User: The target is bovine Transgelin-3.

Target sequence: MANRGPSYGLSREVQEKIEQKYDADLENKLVDWIILQCAEDIEHPPPGRAHFQKWLMDGTVLCKLINSLYPPGQEPIPKISESKMAFKQMEQISQFLKAAEIYGVRTTDIFQTVDLWEGKDMAAVQRTLMALGSVAVTKDDGCYRGEPSWFHRKAQQNRRGFSEEQLRQGQNVIGLQMGSNKGASQAGMTGYGMPRQIM

Starting binder: HHHHHHHHHHHHGGNGTLTDEDIEELEEAMRSIDRIAKRVARDARSGKAYVRMINNLMFMIMKFEELLEELKKKLQQ

In silico complex, binder last:
Amino acid sequence: MANRGPSYGLSREVQEKIEQKYDADLENKLVDWIILQCAEDIEHPPPGRAHFQKWLMDGTVLCKLINSLYPPGQEPIPKISESKMAFKQMEQISQFLKAAEIYGVRTTDIFQTVDLWEGKDMAAVQRTLMALGSVAVTKDDGCYRGEPSWFHRKAQQNRRGFSEEQLRQGQNVIGLQMGSNKGASQAGMTGYGMPRQIM
Amino acid sequence: HHHHHHHHHHHHGGNGTLTDEDIEELEEAMRSIDRIAKRVARDARSGKAYVRMINNLMFMIMKFEELLEELKKKLQQ
């Protein structure tokens, strides 16, 4: 479908602003923290947004991370699969996201599977991981590993980075985390174009 | 095991056939989608449904349609 119509999801201008929010220094700090926190033999990825995405895409690192924040026997994800099957990997990402929300990450800070799987918003992935670390530091339950002061400073900076343009375009209130619980994807935040009375 | 999702469309293995890997991927995709949908339904019954989980399921359905298109193209060869 040539133009695929006018609905690209996000405009090119917004896509560029989202990409500009990606922080390479933050990437390095997050990778170091995740490996330390998991205390497992996890390979360090090469630097770069694409490598960071690939490192996280199968969901295993993310699931190990959230499990490491719980006492033994209370892990939210009982089985972590090393599958190469795309749908199992996407499912594992979703398991992580649900567990992060239950752990205390605010829904406005949680990325969507497409952000990671398609690489459409790796800054959102960074924001989720920063929020996760920030929550973990404050629980004072002995499960957090690493330097806590770093998370407090970066989490404050990342919260300020949220763009009013993105809010005004409705994607945050809409396909969102938010509060738009219409059950629609970002497109469904049009609120009305949907044909239906079903749910 | 194999590359799971058609790394390279240059594989011209046979006219109109699916590999065992293709079949397994189709079956695993439906199992994963089923598990997520059941979790959403359970959470909805207990008042814990989240829009994000619906968005995720919609994304996975879109990827499943893409998988079906690839399989269809293989069968048409």
């Amino acid at each position: 479908m040539a133009n695929r119509g006018p609905s690209y999801g996000l405009s090119r201008e917004v896509q560029e602003k989202i990409e500009q929010k990606y922080d390479a220094d933050l990437e390095n700090k997050l990778v170091d923290w995740i490996i330390l926190q998991c205390a497992e033999d996890i390979e360090h990825p090469p630097p770069g947004r694409a490598h960071f995405q690939k490192w996280l895409m199968d969901g295993t690192v993310l699931c190990k991370l959230i499990n490491s924040l719980y006492p033994p026997g209370q892990e939210p994800i009982p089985k972590i699969s090393e599958s190469k099957m795309a749908f199992k990997q996407m499912e594992q990402i979703s398991q992580f996201l649900k567990a992060a929300e239950i752990y205390g990450v605010r829904t406005t800070d949680i990325f969507q599977t497409v952000d990671l799987w398609e690489g459409k918003d790796m800054a959102a992935v960074q924001r989720t991981l920063m929020a996760l670390g920030s929550v973990a530091v404050t629980k004072d339950d002995g499960c957090y590993r690493g330097e806590p002061s770093w998370f407090h400073r970066k989490a404050q900076q990342n919260r300020r980075g949220f763009s009013e343009e993105q809010l005004r375009q409705g994607q945050n209130v809409i396909g969102l985390q938010m509060g738009s619980n219409k059950g629609a994807s970002q497109a469904g935040m049009t609120g009305y174009g949907m044909p239906r009375q079903i749910m | 095991h194999h590359h799971h999702h058609h790394h390279h469309h240059h594989h011209h293995g046979g006219n109109g056939t699916l590999t065992d890997e293709d079949i397994e991927e189709l079956e695993e995709a439906m199992r994963s989608i089923d598990r997520i949908a059941k979790r959403v339904a359970r959470d909805a019954r207990s008042g814990k449904a989240y829009v994000r989980m619906i968005n995720n399921l919609m994304f996975m359905i879109m990827k499943f349609e893409e998988l079906l298109e690839e399989l269809k193209k293989k069968l048409q060869q």

All structures and binding effects here are computed, not measured, and may be mistaken.

What do the binder edits H4E and D43Y do?

Advisor: H4, in a loop, has no steady target contact, while D43 in helix 1 forms a salt bridge with target K98. The mutant is predicted to bind much more weakly, so the starting design remains the parent. Y43 hydrogen-bonds to K98 and lies against it, but the binder shifts, losing packing against target E91, E101 and I110. The bulky ring may be responsible, though H4E is not ruled out.

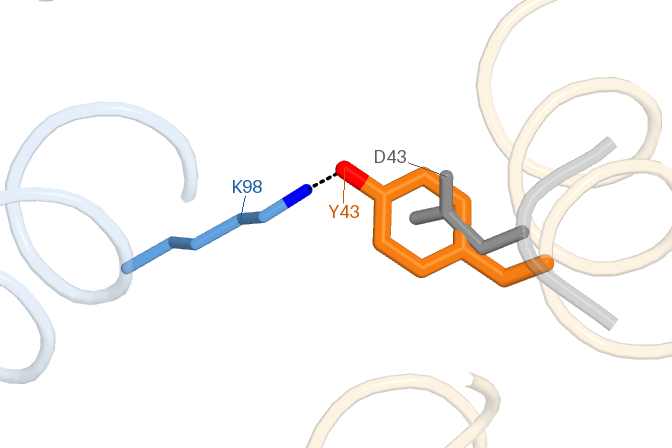
D43Y is shown near target K98, with the old side chain gray, the new one orange and the target residue blue. Each close-up shows one of several predicted models, with close polar atoms joined by dashes; some don't hold up in repeat predictions, and the text doesn't count them.

User: What about A29Y with R52H?

Advisor: A29 in helix 1 rests on target F87. R52 in helix 2 pairs with target E101 and touches I110. This mutant ranks far lower and is dropped. It has no reliable modelled placement, so crowding of F87 by the tyrosine is only a guess.

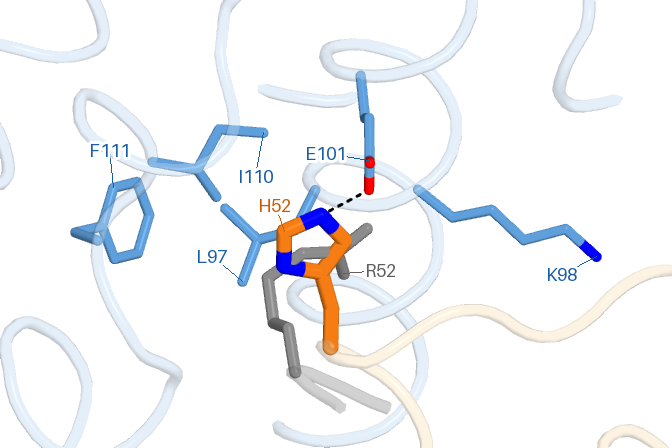
R52H is shown with target L97, K98, E101, I110 and F111.

User: And R52Y with N56Y?

Advisor: R52 meets target E101 and I110, and N56, a turn along helix 2, hydrogen-bonds to target T113. The modelled interaction gets much weaker, and the parent stays. Y52 hydrogen-bonds to E101 and Y56 to the backbone of target M90, but binder S32 and I33 leave target F87. Accommodating two large rings probably displaces helix 1.

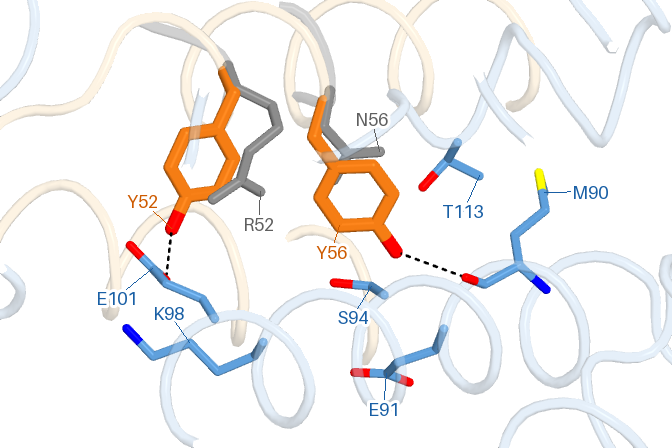
R52Y and N56Y appear with target M90, S94, E101 and T113.

User: How do R39M and Y50T fare?

Advisor: R39 in helix 1 has no stable partner, and Y50, in the loop between the helices, lies against target K98 and E101. The mutant is predicted to bind more tightly and becomes the parent. M39 packs against K98, while T50 only grazes E101. In the shifted pose, binder N56 bonds to the backbone of target T113 and binder M60 reaches target M90. Methionine plausibly suits the lysine's hydrocarbon stem better than a positive arginine does, although the two edits are not separated.

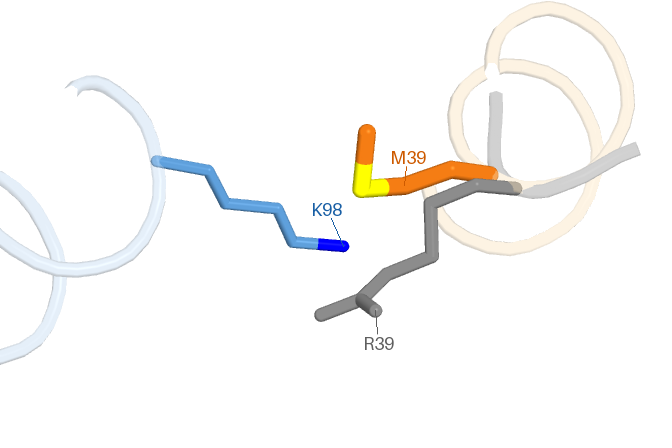
R39M is shown beside target K98.

User: What happens with M62E and E66K?

Advisor: Neither helix 2 residue has a lasting target contact. Predicted binding is about the same, so the parent is retained. The pose moves, but neither new side chain engages the target, which may be why the charge changes are tolerated.

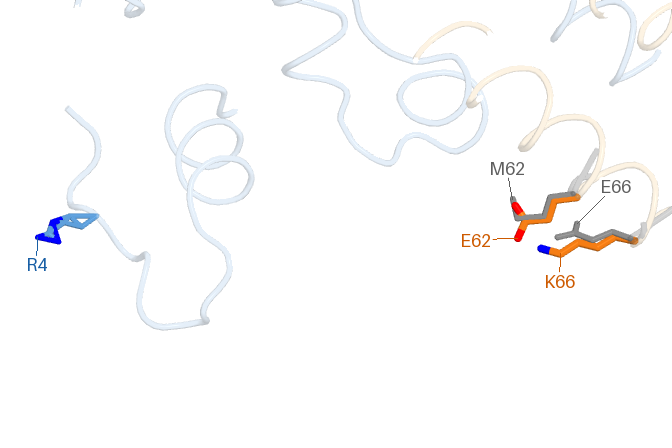
M62E and E66K are drawn with target R4.

User: What about M62Y with F64S?

Advisor: M62 is free of the target, while F64 in helix 2 touches target F87. The mutant ranks about level and is not kept. The binder shifts, Y62 meets target M1, G5 and Y8, and S64 still reaches F87. Added contacts need not improve predicted binding, and position 64 may not require a ring.

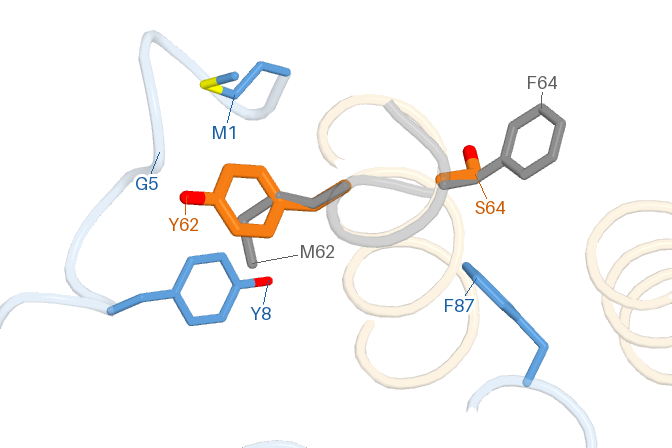
M62Y and F64S appear with target M1, G5, Y8 and F87.

User: And E28W, M39K and M60W together?

Advisor: E28 in helix 1 touches target M85 and sits near the like-charged E91. M39 rests on target K98, and M60 in helix 2 on target M90 and E91. The mutant is predicted to bind worse and is set aside. W28 lies against target K88 and E91, and W60 against F87, M90, S94 and T113, but K39 has no steady partner and binder S32 and I33 come off F87. The tryptophans may wedge helix 1 out of place, or K98 may repel the new lysine.

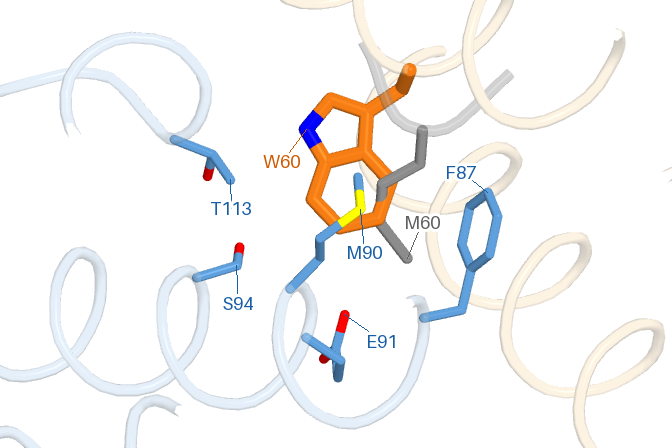
M60W is shown among target F87, M90, E91, S94 and T113.

User: What do I36H and M39N do?

Advisor: In helix 1, I36 contacts target E91 and M39 contacts target K98. The modelled interaction becomes far weaker, so neither edit is kept. H36 just brushes target S94, N39 holds nothing steadily, and the pose changes. This stretch of helix seems to prefer nonpolar side chains that can lie along the stems of charged target residues.

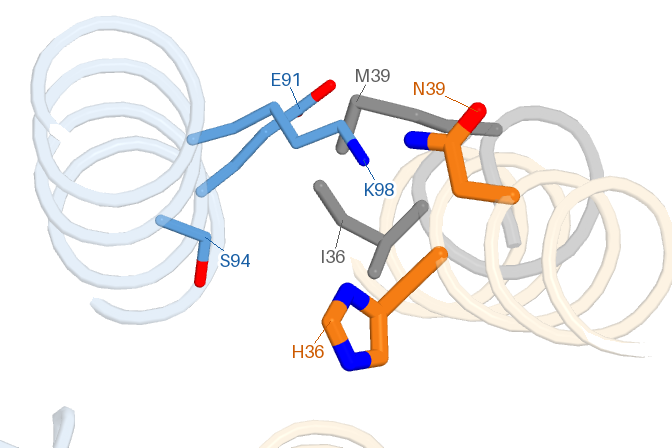
I36H and M39N are drawn with target E91, S94 and K98.

User: How about I33T, R52K and N56D?

Advisor: I33 in helix 1 touches target F87, R52 touches target I110, and N56 hydrogen-bonds to the side chain and backbone of target T113. The mutant ranks slightly higher and becomes the parent. K52 bonds to the backbone of target T107 and I110 and leans on Q112. D56 keeps the T113 bonds and adds one to target S94, while T33 hardly reaches F87. Lysine's amino group suits exposed backbone carbonyls, which may contribute, but no edit can be credited alone.

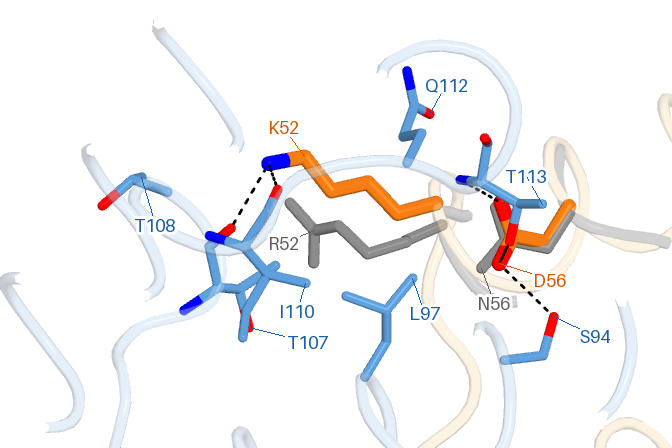
R52K and N56D appear with target S94, T107, I110, Q112 and T113.

User: What about I36V with D56N?

Advisor: I36 sits against target E91 and S94, and D56 bonds to target S94 and T113. This mutant is predicted to bind slightly better, and both edits carry forward. V36 keeps the same partners. The restored N56 gives up the S94 bond but holds T113 and touches target Q112. Binder M39, D43 and M60 gain packing against target Q95, K98 and M90, respectively, perhaps because the smaller valine lets the helices settle closer.

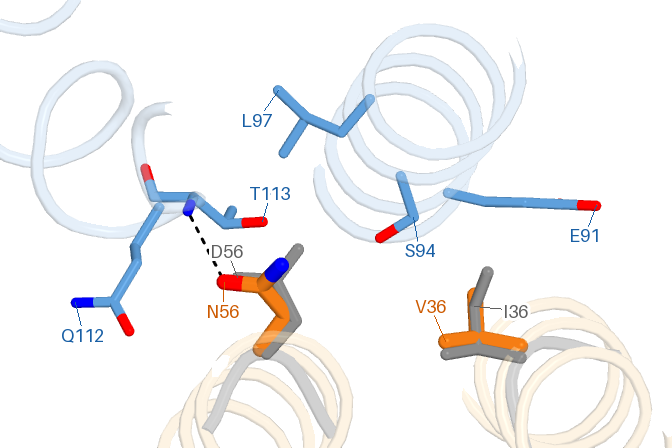
I36V and D56N are shown with target E91, S94, Q112 and T113.

User: And E21D, R42E and M53D?

Advisor: E21 and R42 in helix 1 lack steady contacts, and M53 in helix 2 skims target K98 and E101. The ranking hardly moves, and the parent stays. D53 forms a salt bridge with K98 but sits near the negative E101, and binder M39 loses its K98 contact. These effects may cancel.

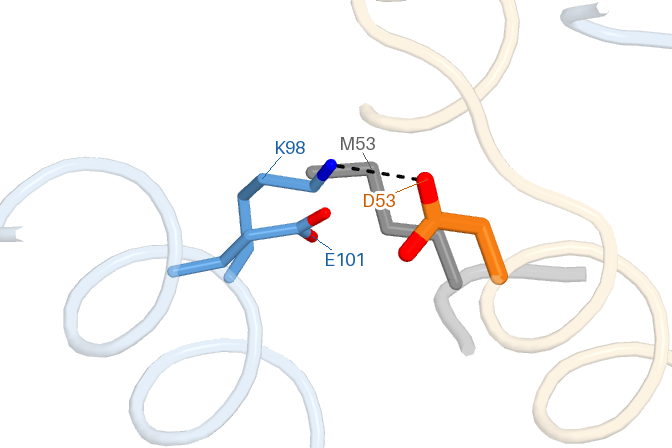
M53D is drawn with target K98 and E101.

User: What comes of T33I with D43A?

Advisor: T33 grazes target F87, while D43 packs against target K98 and forms a salt bridge with it. Predicted binding is essentially unchanged, so the edits are not adopted. I33 regains F87 packing, and A43 scarcely reaches K98. Either the salt bridge is worth little or the new packing offsets its loss.

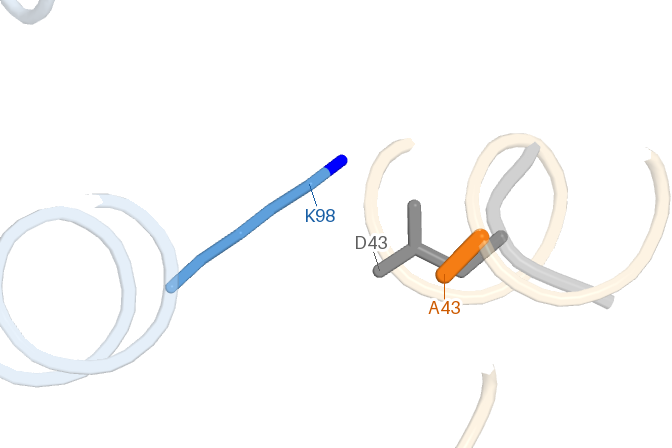
D43A is shown beside target K98.

User: What about N56T with F59E?

Advisor: N56 engages target Q112 and T113, and F59 in helix 2 nestles among target M90, T113, V114, W117 and E118. The mutant is predicted to bind far worse and is discarded. No dependable pose emerges, so the new contacts are unknown. Putting a negative charge in a largely hydrophobic pocket beside E118 is probably costly, and threonine may also miss the hydrogen bonds that asparagine makes.

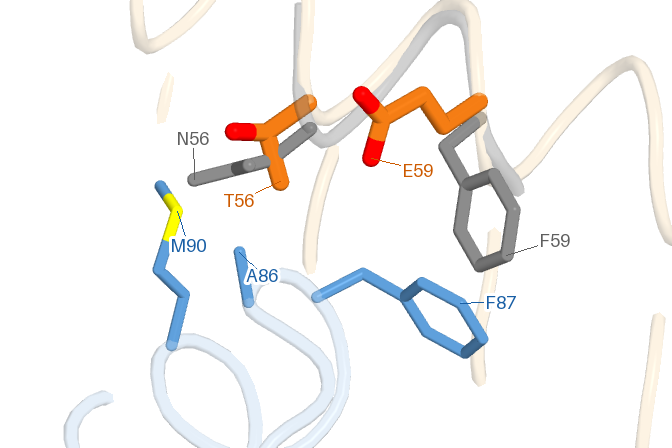
N56T and F59E appear with target A86, F87 and M90.

User: How do M30I, T33I and T50Y fare?

Advisor: M30 in helix 1 has no steady partner, T33 skims target F87, and T50 skims target E101 and T107. The modelled interaction is about as strong as before, leaving the parent in place. I30 stays unengaged, I33 packs against F87, and Y50 against E101 and T107. Fuller packing at these spots appears to add little, or is balanced by lost contacts with target K88 and Q112.

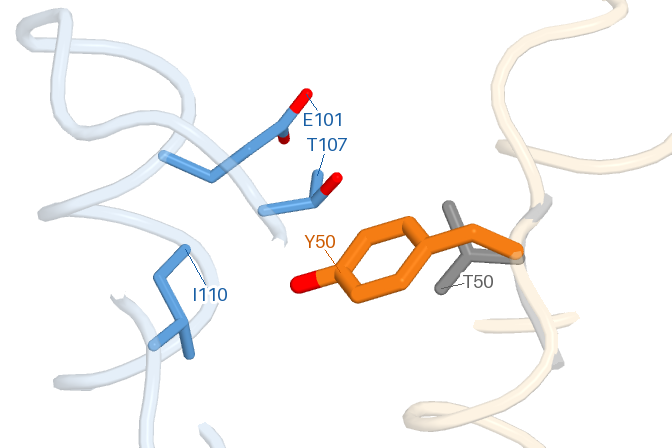
T50Y is drawn with target E101, T107 and I110.

User: And M53W with F64V?

Advisor: M53 lightly touches target K98 and E101, and F64 rests on target F87. The mutant ranks alongside the parent and does not replace it. W53 spreads over target S94, L97 and K98 and hydrogen-bonds to E101, while V64 keeps the F87 contact. Binder V36 loses S94 and M39 loses K98, so the tryptophan may simply take over surface already in use.

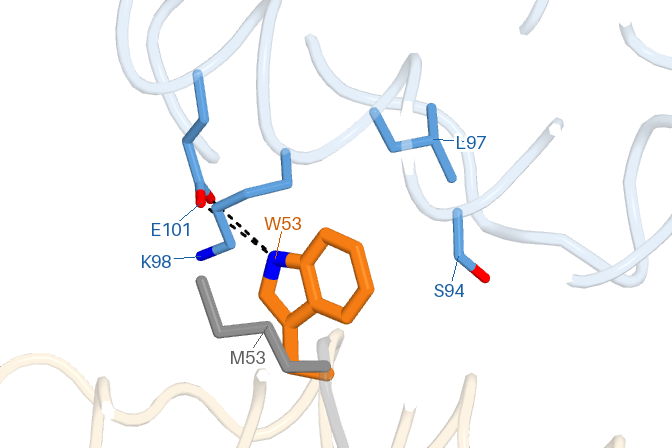
M53W is shown with target S94, L97, K98 and E101.

User: What do H10S, E24D and D43A do?

Advisor: H10, in a loop, has no lasting contact, E24 in helix 1 touches target M85, and D43 pairs with target K98. Predicted binding holds steady, and so does the parent. S10 and A43 have no stable partners, and D24 only brushes M85. With D43A tolerated in a second combination, its salt bridge looks dispensable.

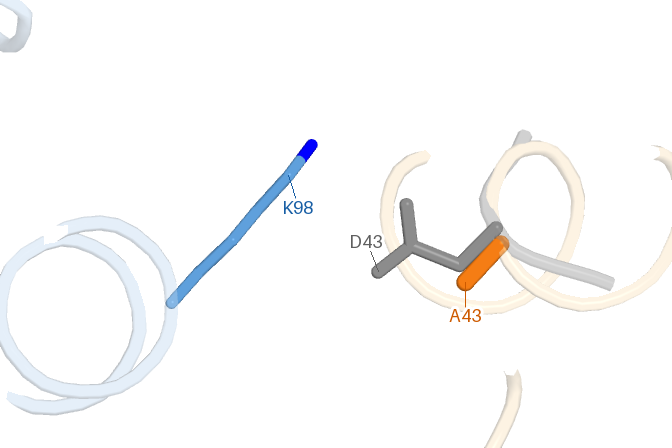
D43A is drawn with target K98.

User: What about E28Y with M39A?

Advisor: E28 lies against target M85 and K88, near E91, and M39 against target Q95 and K98. The mutant is predicted to bind much more weakly and is rejected. Y28 packs against K88 and hydrogen-bonds to it, but A39 has no steady contact, and in the shifted pose binder V36 leaves target E91 and S94. Alanine is probably too short to stand in for methionine, though the ring at 28 may share the blame.

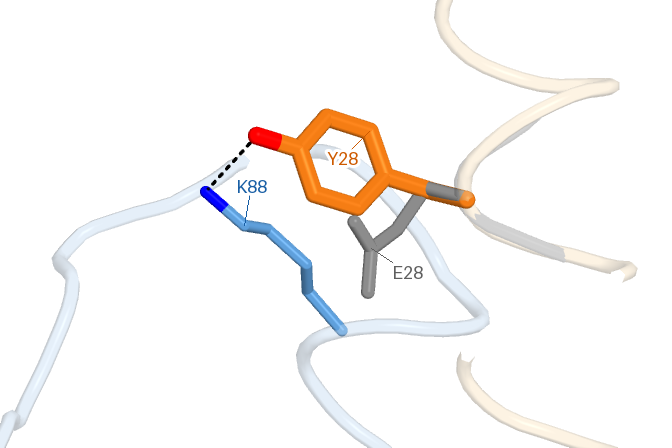
E28Y is shown beside target K88.

User: Which design ranks highest overall, and what does this target want from a binder?

Advisor: The best design carries I33T, I36V, R39M, Y50T and R52K, and is predicted to bind far more tightly than the start.

Its sequence: HHHHHHHHHHHHGGNGTLTDEDIEELEEAMRSTDRVAKMVARDARSGKATVKMINNLMFMIMKFEELLEELKKKLQQ

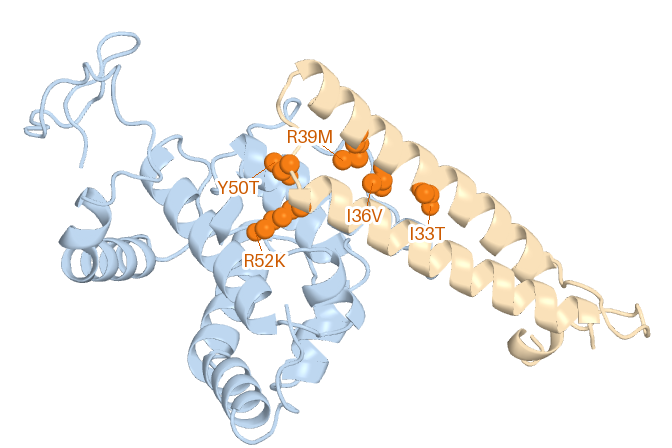
The whole final complex is shown with the target pale blue, the binder pale orange and the side chains that differ from the start as orange spheres.

On binder helix 2, the predictions favor a hydrophobic ring at 59, set among target M90, V114 and W117. They also favor a compact hydrogen-bonding residue, asparagine or aspartate, at 56 for target T113, and lysine at 52 for the backbone of target T107 and I110. Binder M60 and K63 cover target M90, and K63 also pairs with target E118.

On helix 1, they favor methionine at 39 along target Q95 and K98, and valine or isoleucine at 36 against target E91 and S94. The binder's small A29 and S32 fit against target F87, and its R35 pairs with target E91, though S32, R35 and K63 are never varied. Binder positions 33, 50, 53, 62 and 64 appear tolerant.

The predictions disfavor combinations that put large aromatics at binder positions 28, 29, 43, 52, 56 or 60, histidine at 36, a charged, polar or tiny residue at 39, or an acid at 59. Because every mutant combines edits, each preference is an inference. Across them, new contacts tend not to help predicted binding when they cost helix 1 its seat on target F87 and E91.